# Changing a nanobody against a DUF4783 protein, one residue at a time

An arginine on one of the target's strands meets the nanobody's CDR3 loop through both packing and hydrogen bonds. Tyrosines, a histidine and several acidic residues supply much of the remaining site. The target is a DUF4783 domain-containing protein from Lewinellaceae. Every structure and binding effect here is computed; nothing has been measured.

Target sequence: MKLMLFIYMALLGPLFPAADQAPVALDDVCRAIGGGDIDQLVAAMDAEVELSILDEEDVYSREEAKQALNGFFAKFSPTSFGKVHQGASKSDDAEYCIGTLSTKNGSFRVYVYVAKKNNGVVLQELRFDRG

Starting nanobody: DVQLVESGGGLVQPGGSLRLSCAASGFTFSINLMGWFRQAPGKEREFIGAILVRRRITFYAVSEKGRFTISRDNSKNTLYLQMNSLRPEDTAVYYCAATGWSVNSNEAFDYWGQGTLVTVSS

In silico complex, binder last:
């Protein structure tokens, strides 16, 4: 009885909904791209994001970016993402990644740019080019 | 056509400084990233750092310890690498590079210069 109560209290203690809803690192954003996890990508976005999909580029709200990514991933369902190169800027608290998105209907070069905020990242730019 | 031409290499004594230049021609708006690499004799090509052309933010390899500074003059389409406190192990051919969009490569940079040799020796 007492042991089950302590286990129950310990298992419930670390429930922090805000920390579970957003990527905390560039690698989490890259993994979400490869998995087609649009909800996780949108959760990582700034209020506005630069999004370029096959030469259509604009500054989108999260909702607009969600709609655009839904359309893109419906045509090009992701199977994997492979990083080719990444870099970090200490002076500007920013990171980028360049990689290849594999889909059932082709491969795309992807550019990801994030700003570092406290202990996480904010997705500010995402680009897909057919190469 | 994008063409990259490095200059400014040469012989320098340990502890010295050198500034490399990379003149770009045929530059297009699609070029997102320009960077510096080096290859020492018998070694793999090593990333030094890069600049995001549009955002003007510089990025350095994790191994970079602050002796090198990347900058760019947009009016001249010229990328620079300032190298300070040079050591014999900095002896290498230094390459300027720029991104393209090839999906069939394990490299992010599709455009490369011919390289400029830097020799650090007493």
């Amino acid at each position: 009885m007492k042991l089950m109560l302590f286990i129950y209290m310990a298992l419930l203690g670390p429930l922090f909904p805000a920390a579970d809803q957003a990527p905390v690192a560039l690698d989490d954003v890259c993994r979400a791209i490869g998995g087609g996890d649009i909800d996780q990508l949108v959760a990582a976005m700034d209020a506005e994001v630069e999004l370029s999909i096959l030469d259509e580029e604009d500054v989108y709200s999260r909702e607009e970016a969600k709609q655009a990514l839904n359309g893109f991933f419906a045509k090009f369902s992701p199977t994997s993402f492979g990083k080719v190169h990444q870099g970090a800027s200490k002076s500007d608290d920013a990171e980028y990644c360049i990689g290849t998105l594999s889909t059932k209907n082709g491969s795309f070069r992807v550019y990801v740019y994030v700003a570092k905020k406290n202990n996480g990242v904010v997705l500010q730019e995402l680009r897909f080019d057919r190469g | 056509d994008v063409q990259l031409v490095e200059s400014g290499g040469g012989l320098v004594q340990p502890g010295g400084s050198l500034r490399l230049s990379c003149a770009a021609s045929g530059f297009t708006f699609s070029i997102n990233l320009m960077g510096w690499f080096r290859q020492a004799p018998g070694k793999e090509r090593e990333f030094i750092g890069a600049i995001l052309v549009r955002r003007r933010i510089t990025f350095y390899a994790v191994s970079e310890k602050g002796r090198f500074t990347i900058s760019r003059d947009n009016s001249k389409n010229t990328l620079y690498l300032q190298m300070n406190s040079l050591r014999p192990e900095d002896t290498a051919v230094y390459y300027c590079a720029a991104t393209g969009w090839s999906v069939n490569s394990n490299e992010a940079f599709d455009y490369w210069g011919q390289g400029t040799l830097v020799t650090v020796s007493s």

Numbering runs sequentially along each chain, without an antibody scheme. The arginine is the target's Arg109. At the start, the binder's CDR2 lies against target Tyr96, Tyr111 and Tyr113, while binder Phe47, Ala108 and Phe109 gather around target His85.

## Arg56→Gly

Does Arg56→Gly compromise recognition of the target?

Prediction: No, recognition is essentially unaffected. Neither residue holds a lasting target contact from this CDR2 position, so the side chain appears dispensable. The starting design stays.

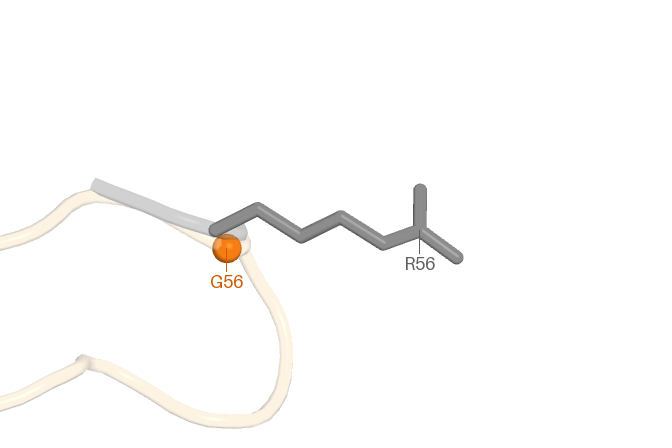
Arg56→Gly, with the old side chain gray and the new residue orange; target residues, blue in close-ups, are too distant to appear here. Throughout, dashed lines are the polar contacts of just the one model drawn; a bond that most other predictions lack is treated as absent in the text.

## Thr58→Tyr

Any binding penalty from Thr58→Tyr?

Prediction: None, and no bonus either. Both CDR2 residues make a backbone hydrogen bond to target Ser89, an interaction that need not depend on the side chain. Threonine stays.

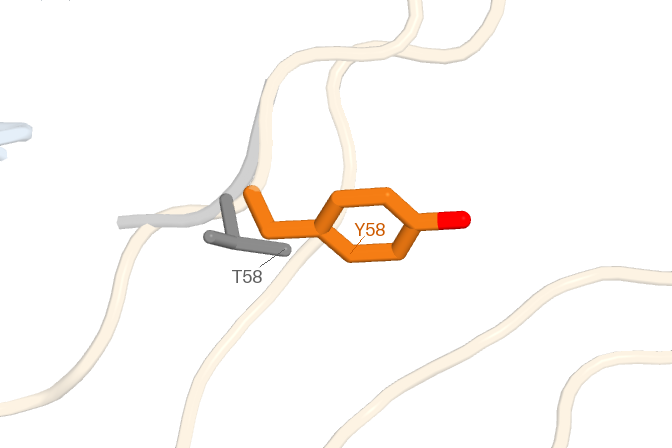
Thr58→Tyr, with no target residue near enough to draw.

## Phe109→Gln

Does Phe109→Gln make this nanobody a better binder?

Prediction: No, a worse one. The CDR3 phenylalanine rests against target His85, whereas the glutamine candidate cannot be placed reliably. Lost ring packing is a plausible cause, though the new contacts are unknown.

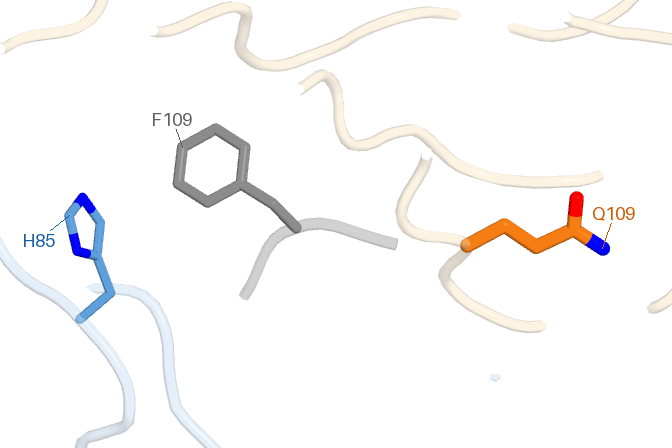
Phe109→Gln beside target His85, with the candidate laid onto the earlier design's pose.

## Ile57→Lys

Does Ile57→Lys compromise recognition?

Prediction: No, recognition is much the same. In CDR2, isoleucine sits against target Asp92 and Tyr113. Lysine keeps the tyrosine contact, reaches target Ala94 and forms a salt bridge with target Asp93. Binder Tyr60 also meets target Lys90, but binder Thr58 loses its backbone hydrogen bond. Gains and losses may cancel, and isoleucine stays.

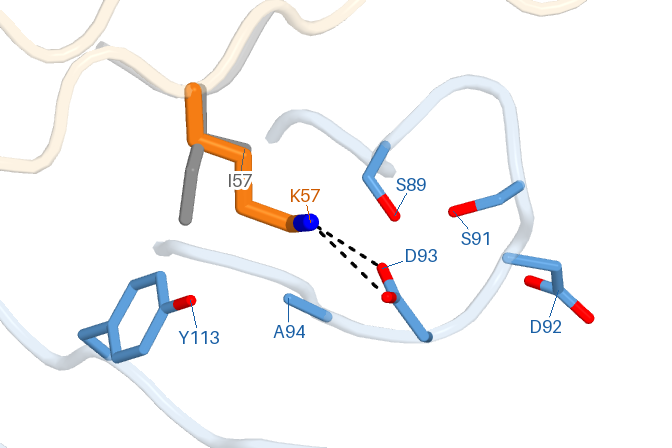
Ile57→Lys among target Asp92, Asp93, Ala94 and Tyr113.

## Ala108→Asp

Any binding penalty from Ala108→Asp?

Prediction: Yes, a penalty. This CDR3 alanine nestles against target His85 and Ile98; with aspartate, the binding arrangement is uncertain. A larger, charged group probably suits that partly greasy spot poorly.

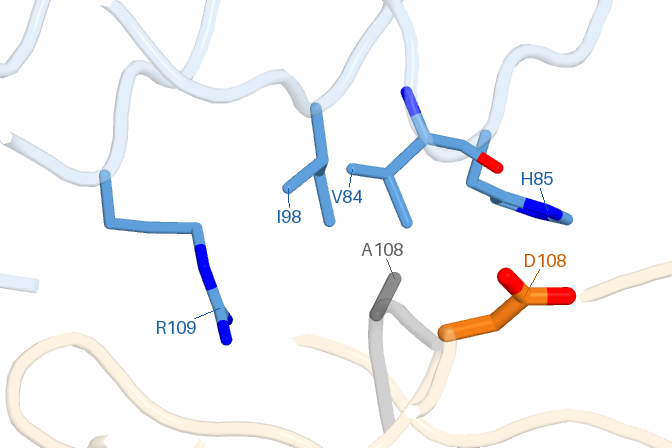
Ala108→Asp near target Val84, His85, Ile98 and Arg109.

## Thr58→His

Does Thr58→His make for a better binder?

Prediction: No, a worse one. Threonine has its backbone hydrogen bond to target Ser89, while histidine yields no trustworthy placement. The contacts do not explain why tyrosine is tolerated and histidine is not.

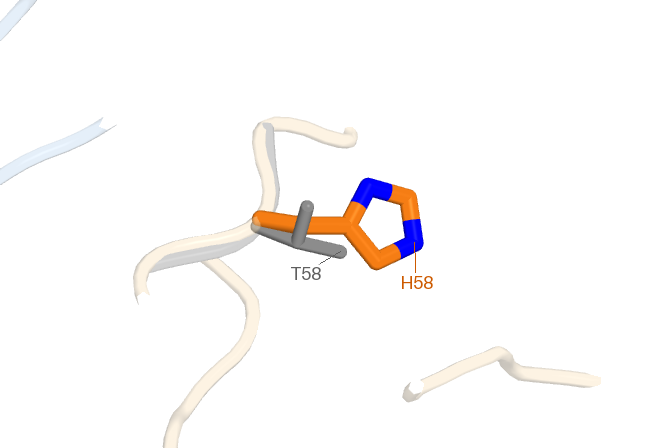
Thr58→His, with no target residue within drawing range.

## Trp101→Tyr

Does Trp101→Tyr compromise recognition of the target?

Prediction: No, recognition improves. The CDR3 tryptophan leans on target Arg109 and Asp129. Tyrosine keeps only the aspartate contact, but binder Ala108 gains a backbone hydrogen bond to target Arg109. The smaller ring may let the loop settle more favorably around the arginine. This candidate becomes the best design so far.

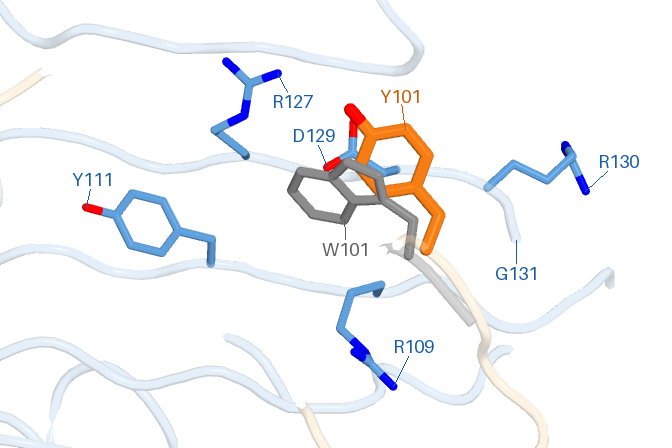
Trp101→Tyr with target Arg109, Tyr111, Arg127 and Asp129.

## Arg55→Phe

Any binding penalty from Arg55→Phe?

Prediction: Yes, there is a penalty. This CDR2 arginine forms salt bridges with target Glu50 and Glu125 and lies along target Tyr113. Phenylalanine still touches the target's Tyr113 and Glu125 but has no charge to offer.

Binder Arg54 also loses a salt bridge to target Glu125, and binder Ile57 leaves target Asp92, although binder Tyr60 gains contact with target Lys90. Lost charge pairing is the likeliest cost.

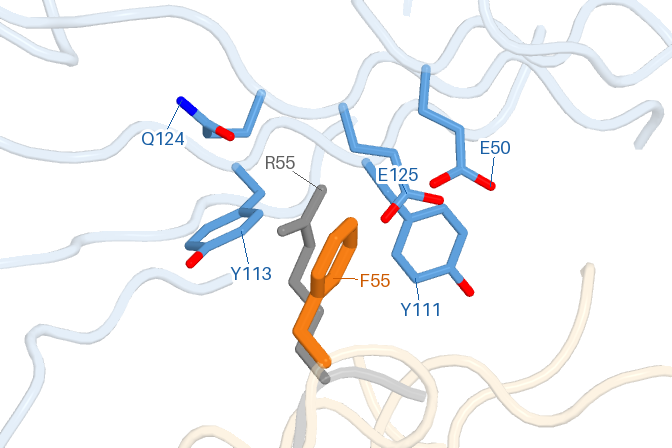
Arg55→Phe facing target Glu50, Tyr113 and Glu125.

## Ile57→Thr

Does Ile57→Thr make this a better binder?

Prediction: No, a worse one. Isoleucine fits against target Asp92 and Tyr113, while the shorter, more polar threonine only grazes target Ser89 and Tyr113. The backbone hydrogen bond from binder Ala108 to target Arg109 disappears too.

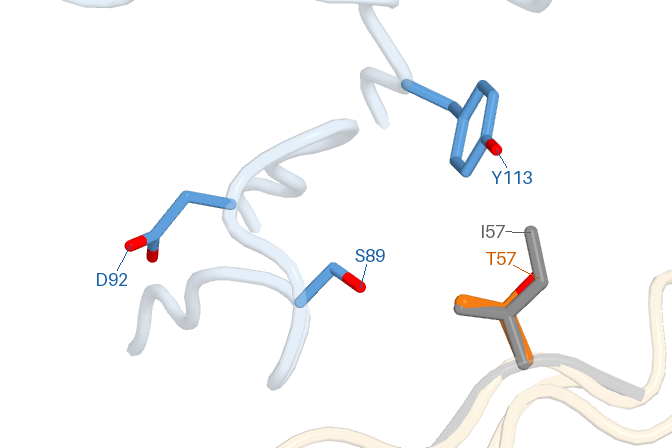
Ile57→Thr beside target Ser89, Asp92 and Tyr113.

## Ile57→Ser

Does Ile57→Ser compromise recognition?

Prediction: Yes, recognition is compromised. Serine makes a hydrogen bond to target Asp92 but gives up isoleucine's packing, including that against target Tyr113. A hydrogen bond must compete with water, and this one apparently cannot repay the loss.

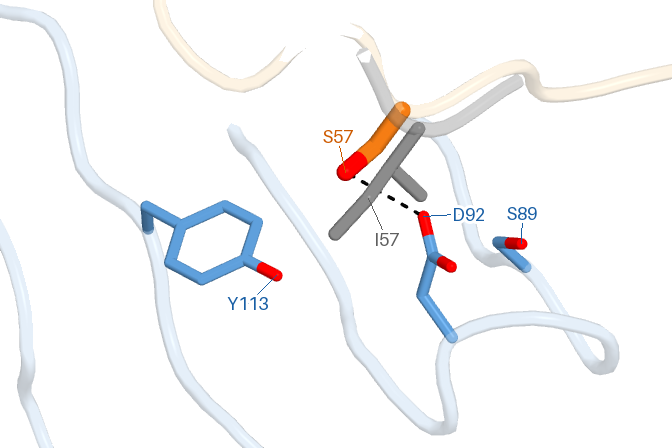
Ile57→Ser beside target Ser89, Asp92 and Tyr113.

## Ile57→His

Any binding penalty from Ile57→His?

Prediction: Yes, a penalty. Histidine trades isoleucine's packing for a hydrogen bond to target Tyr113, and binder Tyr60 picks up target Lys90. The position seems to prefer a substantial aliphatic stretch, which both isoleucine and lysine provide.

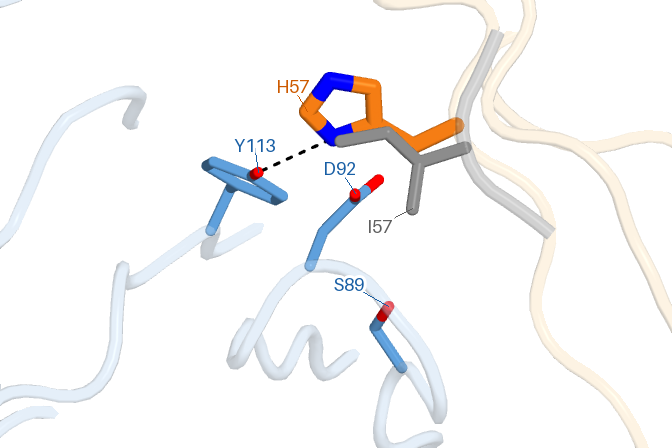
Ile57→His beside target Ser89, Asp92 and Tyr113.

## Asn32→Leu

Does Asn32→Leu make the nanobody a better binder?

Prediction: Yes, it does. The CDR1 asparagine merely brushes target Arg127 and Asp129, whereas leucine settles against target Tyr111. Binder Arg54 also ceases to sit close to the similarly charged target Arg127. Both nonpolar packing and reduced repulsion could help. Leu32 joins Tyr101 in the best design so far.

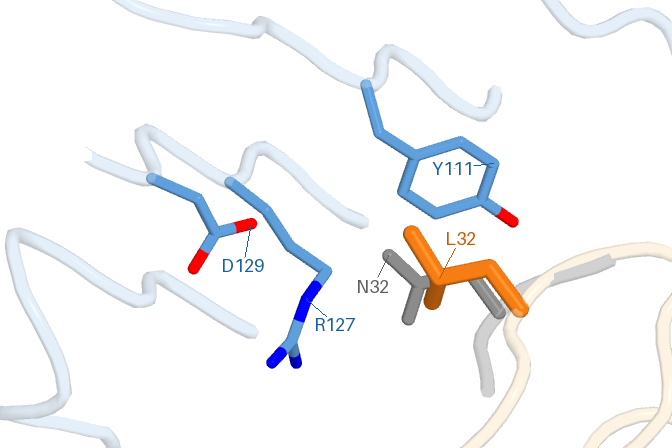
Asn32→Leu with target Tyr111, Arg127 and Asp129.

## Arg55→Phe, revisited

With binder Leu32 in place, does Arg55→Phe compromise recognition?

Prediction: Yes, severely. The salt bridges to target Glu50 and Glu125 vanish again, leaving phenylalanine against target Tyr113 alone. New contact between binder Leu33 and target Ile98 does not compensate. The contacts do not clearly explain why the cost is greater this time.

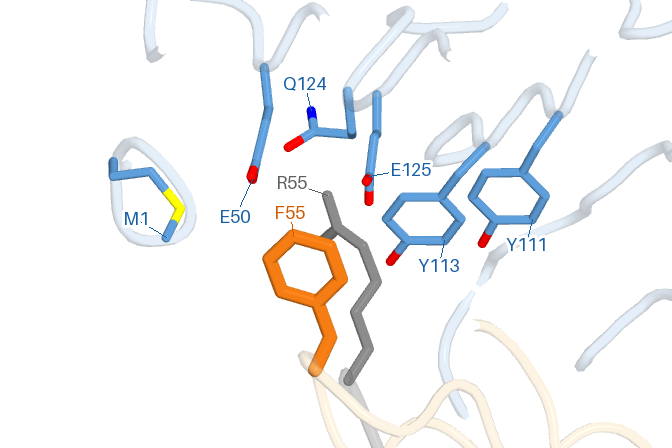
Arg55→Phe near target Glu50, Tyr111, Tyr113 and Glu125.

## Ile57→Thr, revisited

Any binding penalty from Ile57→Thr on the updated design?

Prediction: Yes, a penalty again. Packing against target Asp92 and Tyr113 dwindles to glancing contact with target Ser89 and Tyr113. Binder Phe59 gains contact with that tyrosine, but threonine still seems too small for its position.

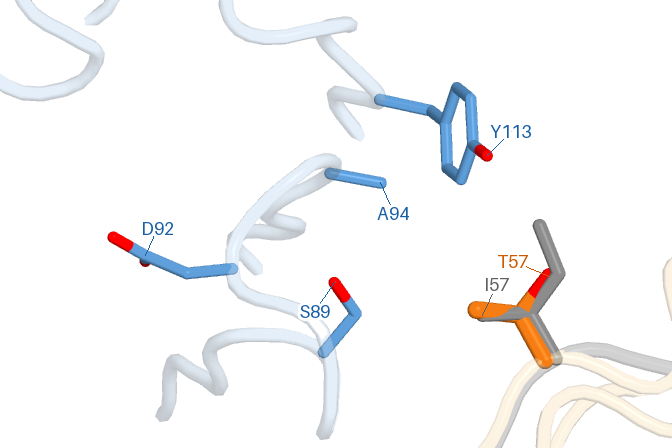
Ile57→Thr with target Ser89, Asp92, Ala94 and Tyr113.

## Asn106→Trp

Does Asn106→Trp make this a better binder?

Prediction: Yes, it does. The CDR3 asparagine hardly reaches target Val84, while tryptophan spreads across target Thr100, Ser107, Phe108, Arg109 and Gly131.

Other loop contacts shift. Binder Thr99 gains a hydrogen bond to target Arg109 as binder Ser102 loses its backbone bond there. Binder Tyr101 switches from target Asp129 to Arg127, and binder Val103 leaves target Ser107. The broad ring's coverage probably outweighs the losses, and Trp106 is carried forward.

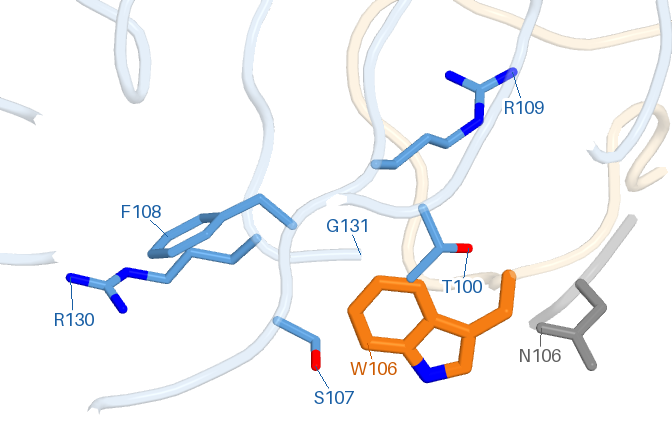
Asn106→Trp with target Thr100, Ser107, Phe108, Arg109 and Gly131, the old binder laid onto the new pose.

## Arg55→Val

Does Arg55→Val compromise recognition of the target?

Prediction: Yes, recognition suffers. Short and uncharged, valine forfeits the salt bridges to target Glu50 and Glu125 and scarcely meets target Tyr113. That tyrosine also loses binder Ile57 while gaining binder Phe59. As with phenylalanine, the missing charge is a likely cause.

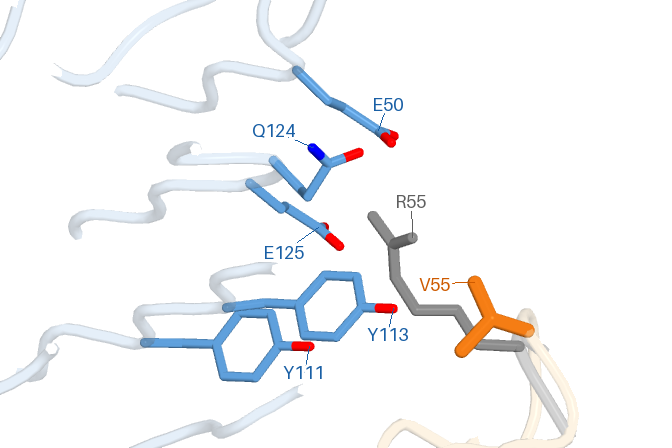
Arg55→Val facing target Glu50, Tyr113 and Glu125.

## Thr99→Trp

Any binding penalty from Thr99→Trp?

Prediction: Yes, a large one. The CDR3 threonine hydrogen-bonds to target Arg109; tryptophan instead presses against target Ile98, Arg109 and Tyr111. Binder Asp110 gains a salt bridge to that arginine, but binder Ala108 loses its backbone bond to it. The bulk may disrupt a hydrogen-bond arrangement worth more than the added contacts.

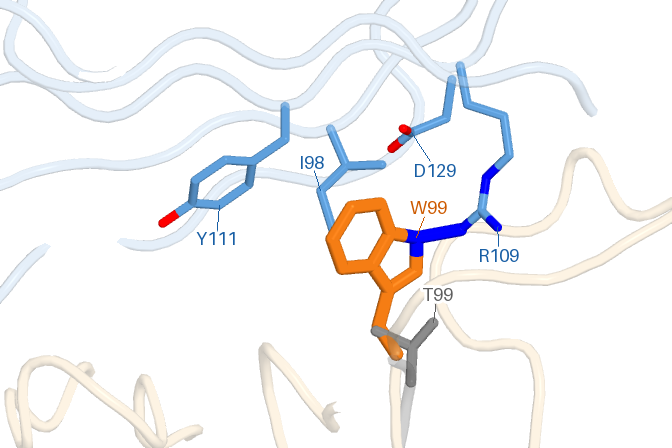
Thr99→Trp among target Ile98, Arg109, Tyr111 and Asp129.

## Leu52→Ile

Does Leu52→Ile make for a better binder?

Prediction: No, it is about the same. The CDR2 leucine touches target Tyr111 and Tyr113, and isoleucine touches target Tyr96 and Tyr113. Binder Phe59 replaces binder Ile57 against the latter ring. This looks like an even exchange of nonpolar contacts, and leucine stays.

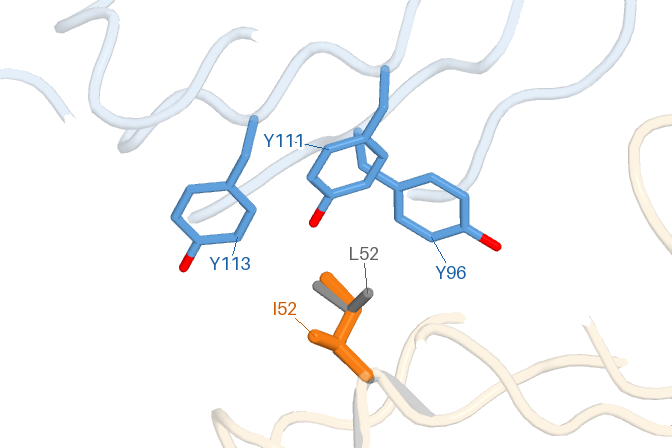
Leu52→Ile among target Tyr96, Tyr111 and Tyr113.

## Asn32→Leu + Trp101→Tyr + Asn106→Trp

The best design overall carries Asn32→Leu + Trp101→Tyr + Asn106→Trp. It is predicted to bind far better than the starting nanobody, and its interface is modelled with confidence.

Final sequence: DVQLVESGGGLVQPGGSLRLSCAASGFTFSILLMGWFRQAPGKEREFIGAILVRRRITFYAVSEKGRFTISRDNSKNTLYLQMNSLRPEDTAVYYCAATGYSVNSWEAFDYWGQGTLVTVSS

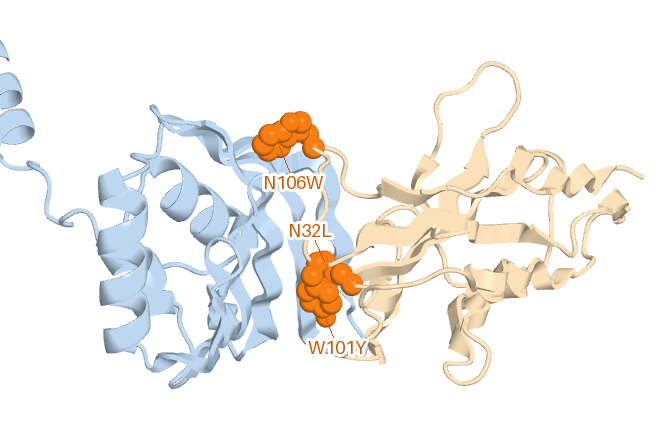
The whole final complex, target pale blue and binder pale orange, with the side chains changed from the start as orange spheres.

## What this target wants from a binder

Around target Arg109, the predictions favor a CDR3 that combines packing with hydrogen bonds. That means a broad aromatic at binder position 106, tyrosine over tryptophan at 101, and compact residues at 99 and 108, where the threonine and the alanine's backbone bond to the arginine. They also favor keeping binder Phe109 against target His85.

Across the target's tyrosines, they favor aliphatic side chains: leucine at binder position 32, leucine or isoleucine at 52, and isoleucine at 57, where lysine is tolerated in the starting design. Target Glu50 and Glu125 call for a positive partner in binder Arg55. Binder Arg54 shares those glutamates and binder Phe59 packs broadly, though no candidate tests either.

The predictions argue against uncharged replacements at binder position 55, small polar residues or histidine at 57, histidine at 58, tryptophan at 99, aspartate at 108 and glutamine at 109. Added nonpolar surface is expected to help most where the old side chain hardly reaches the target, as at binder positions 32 and 106.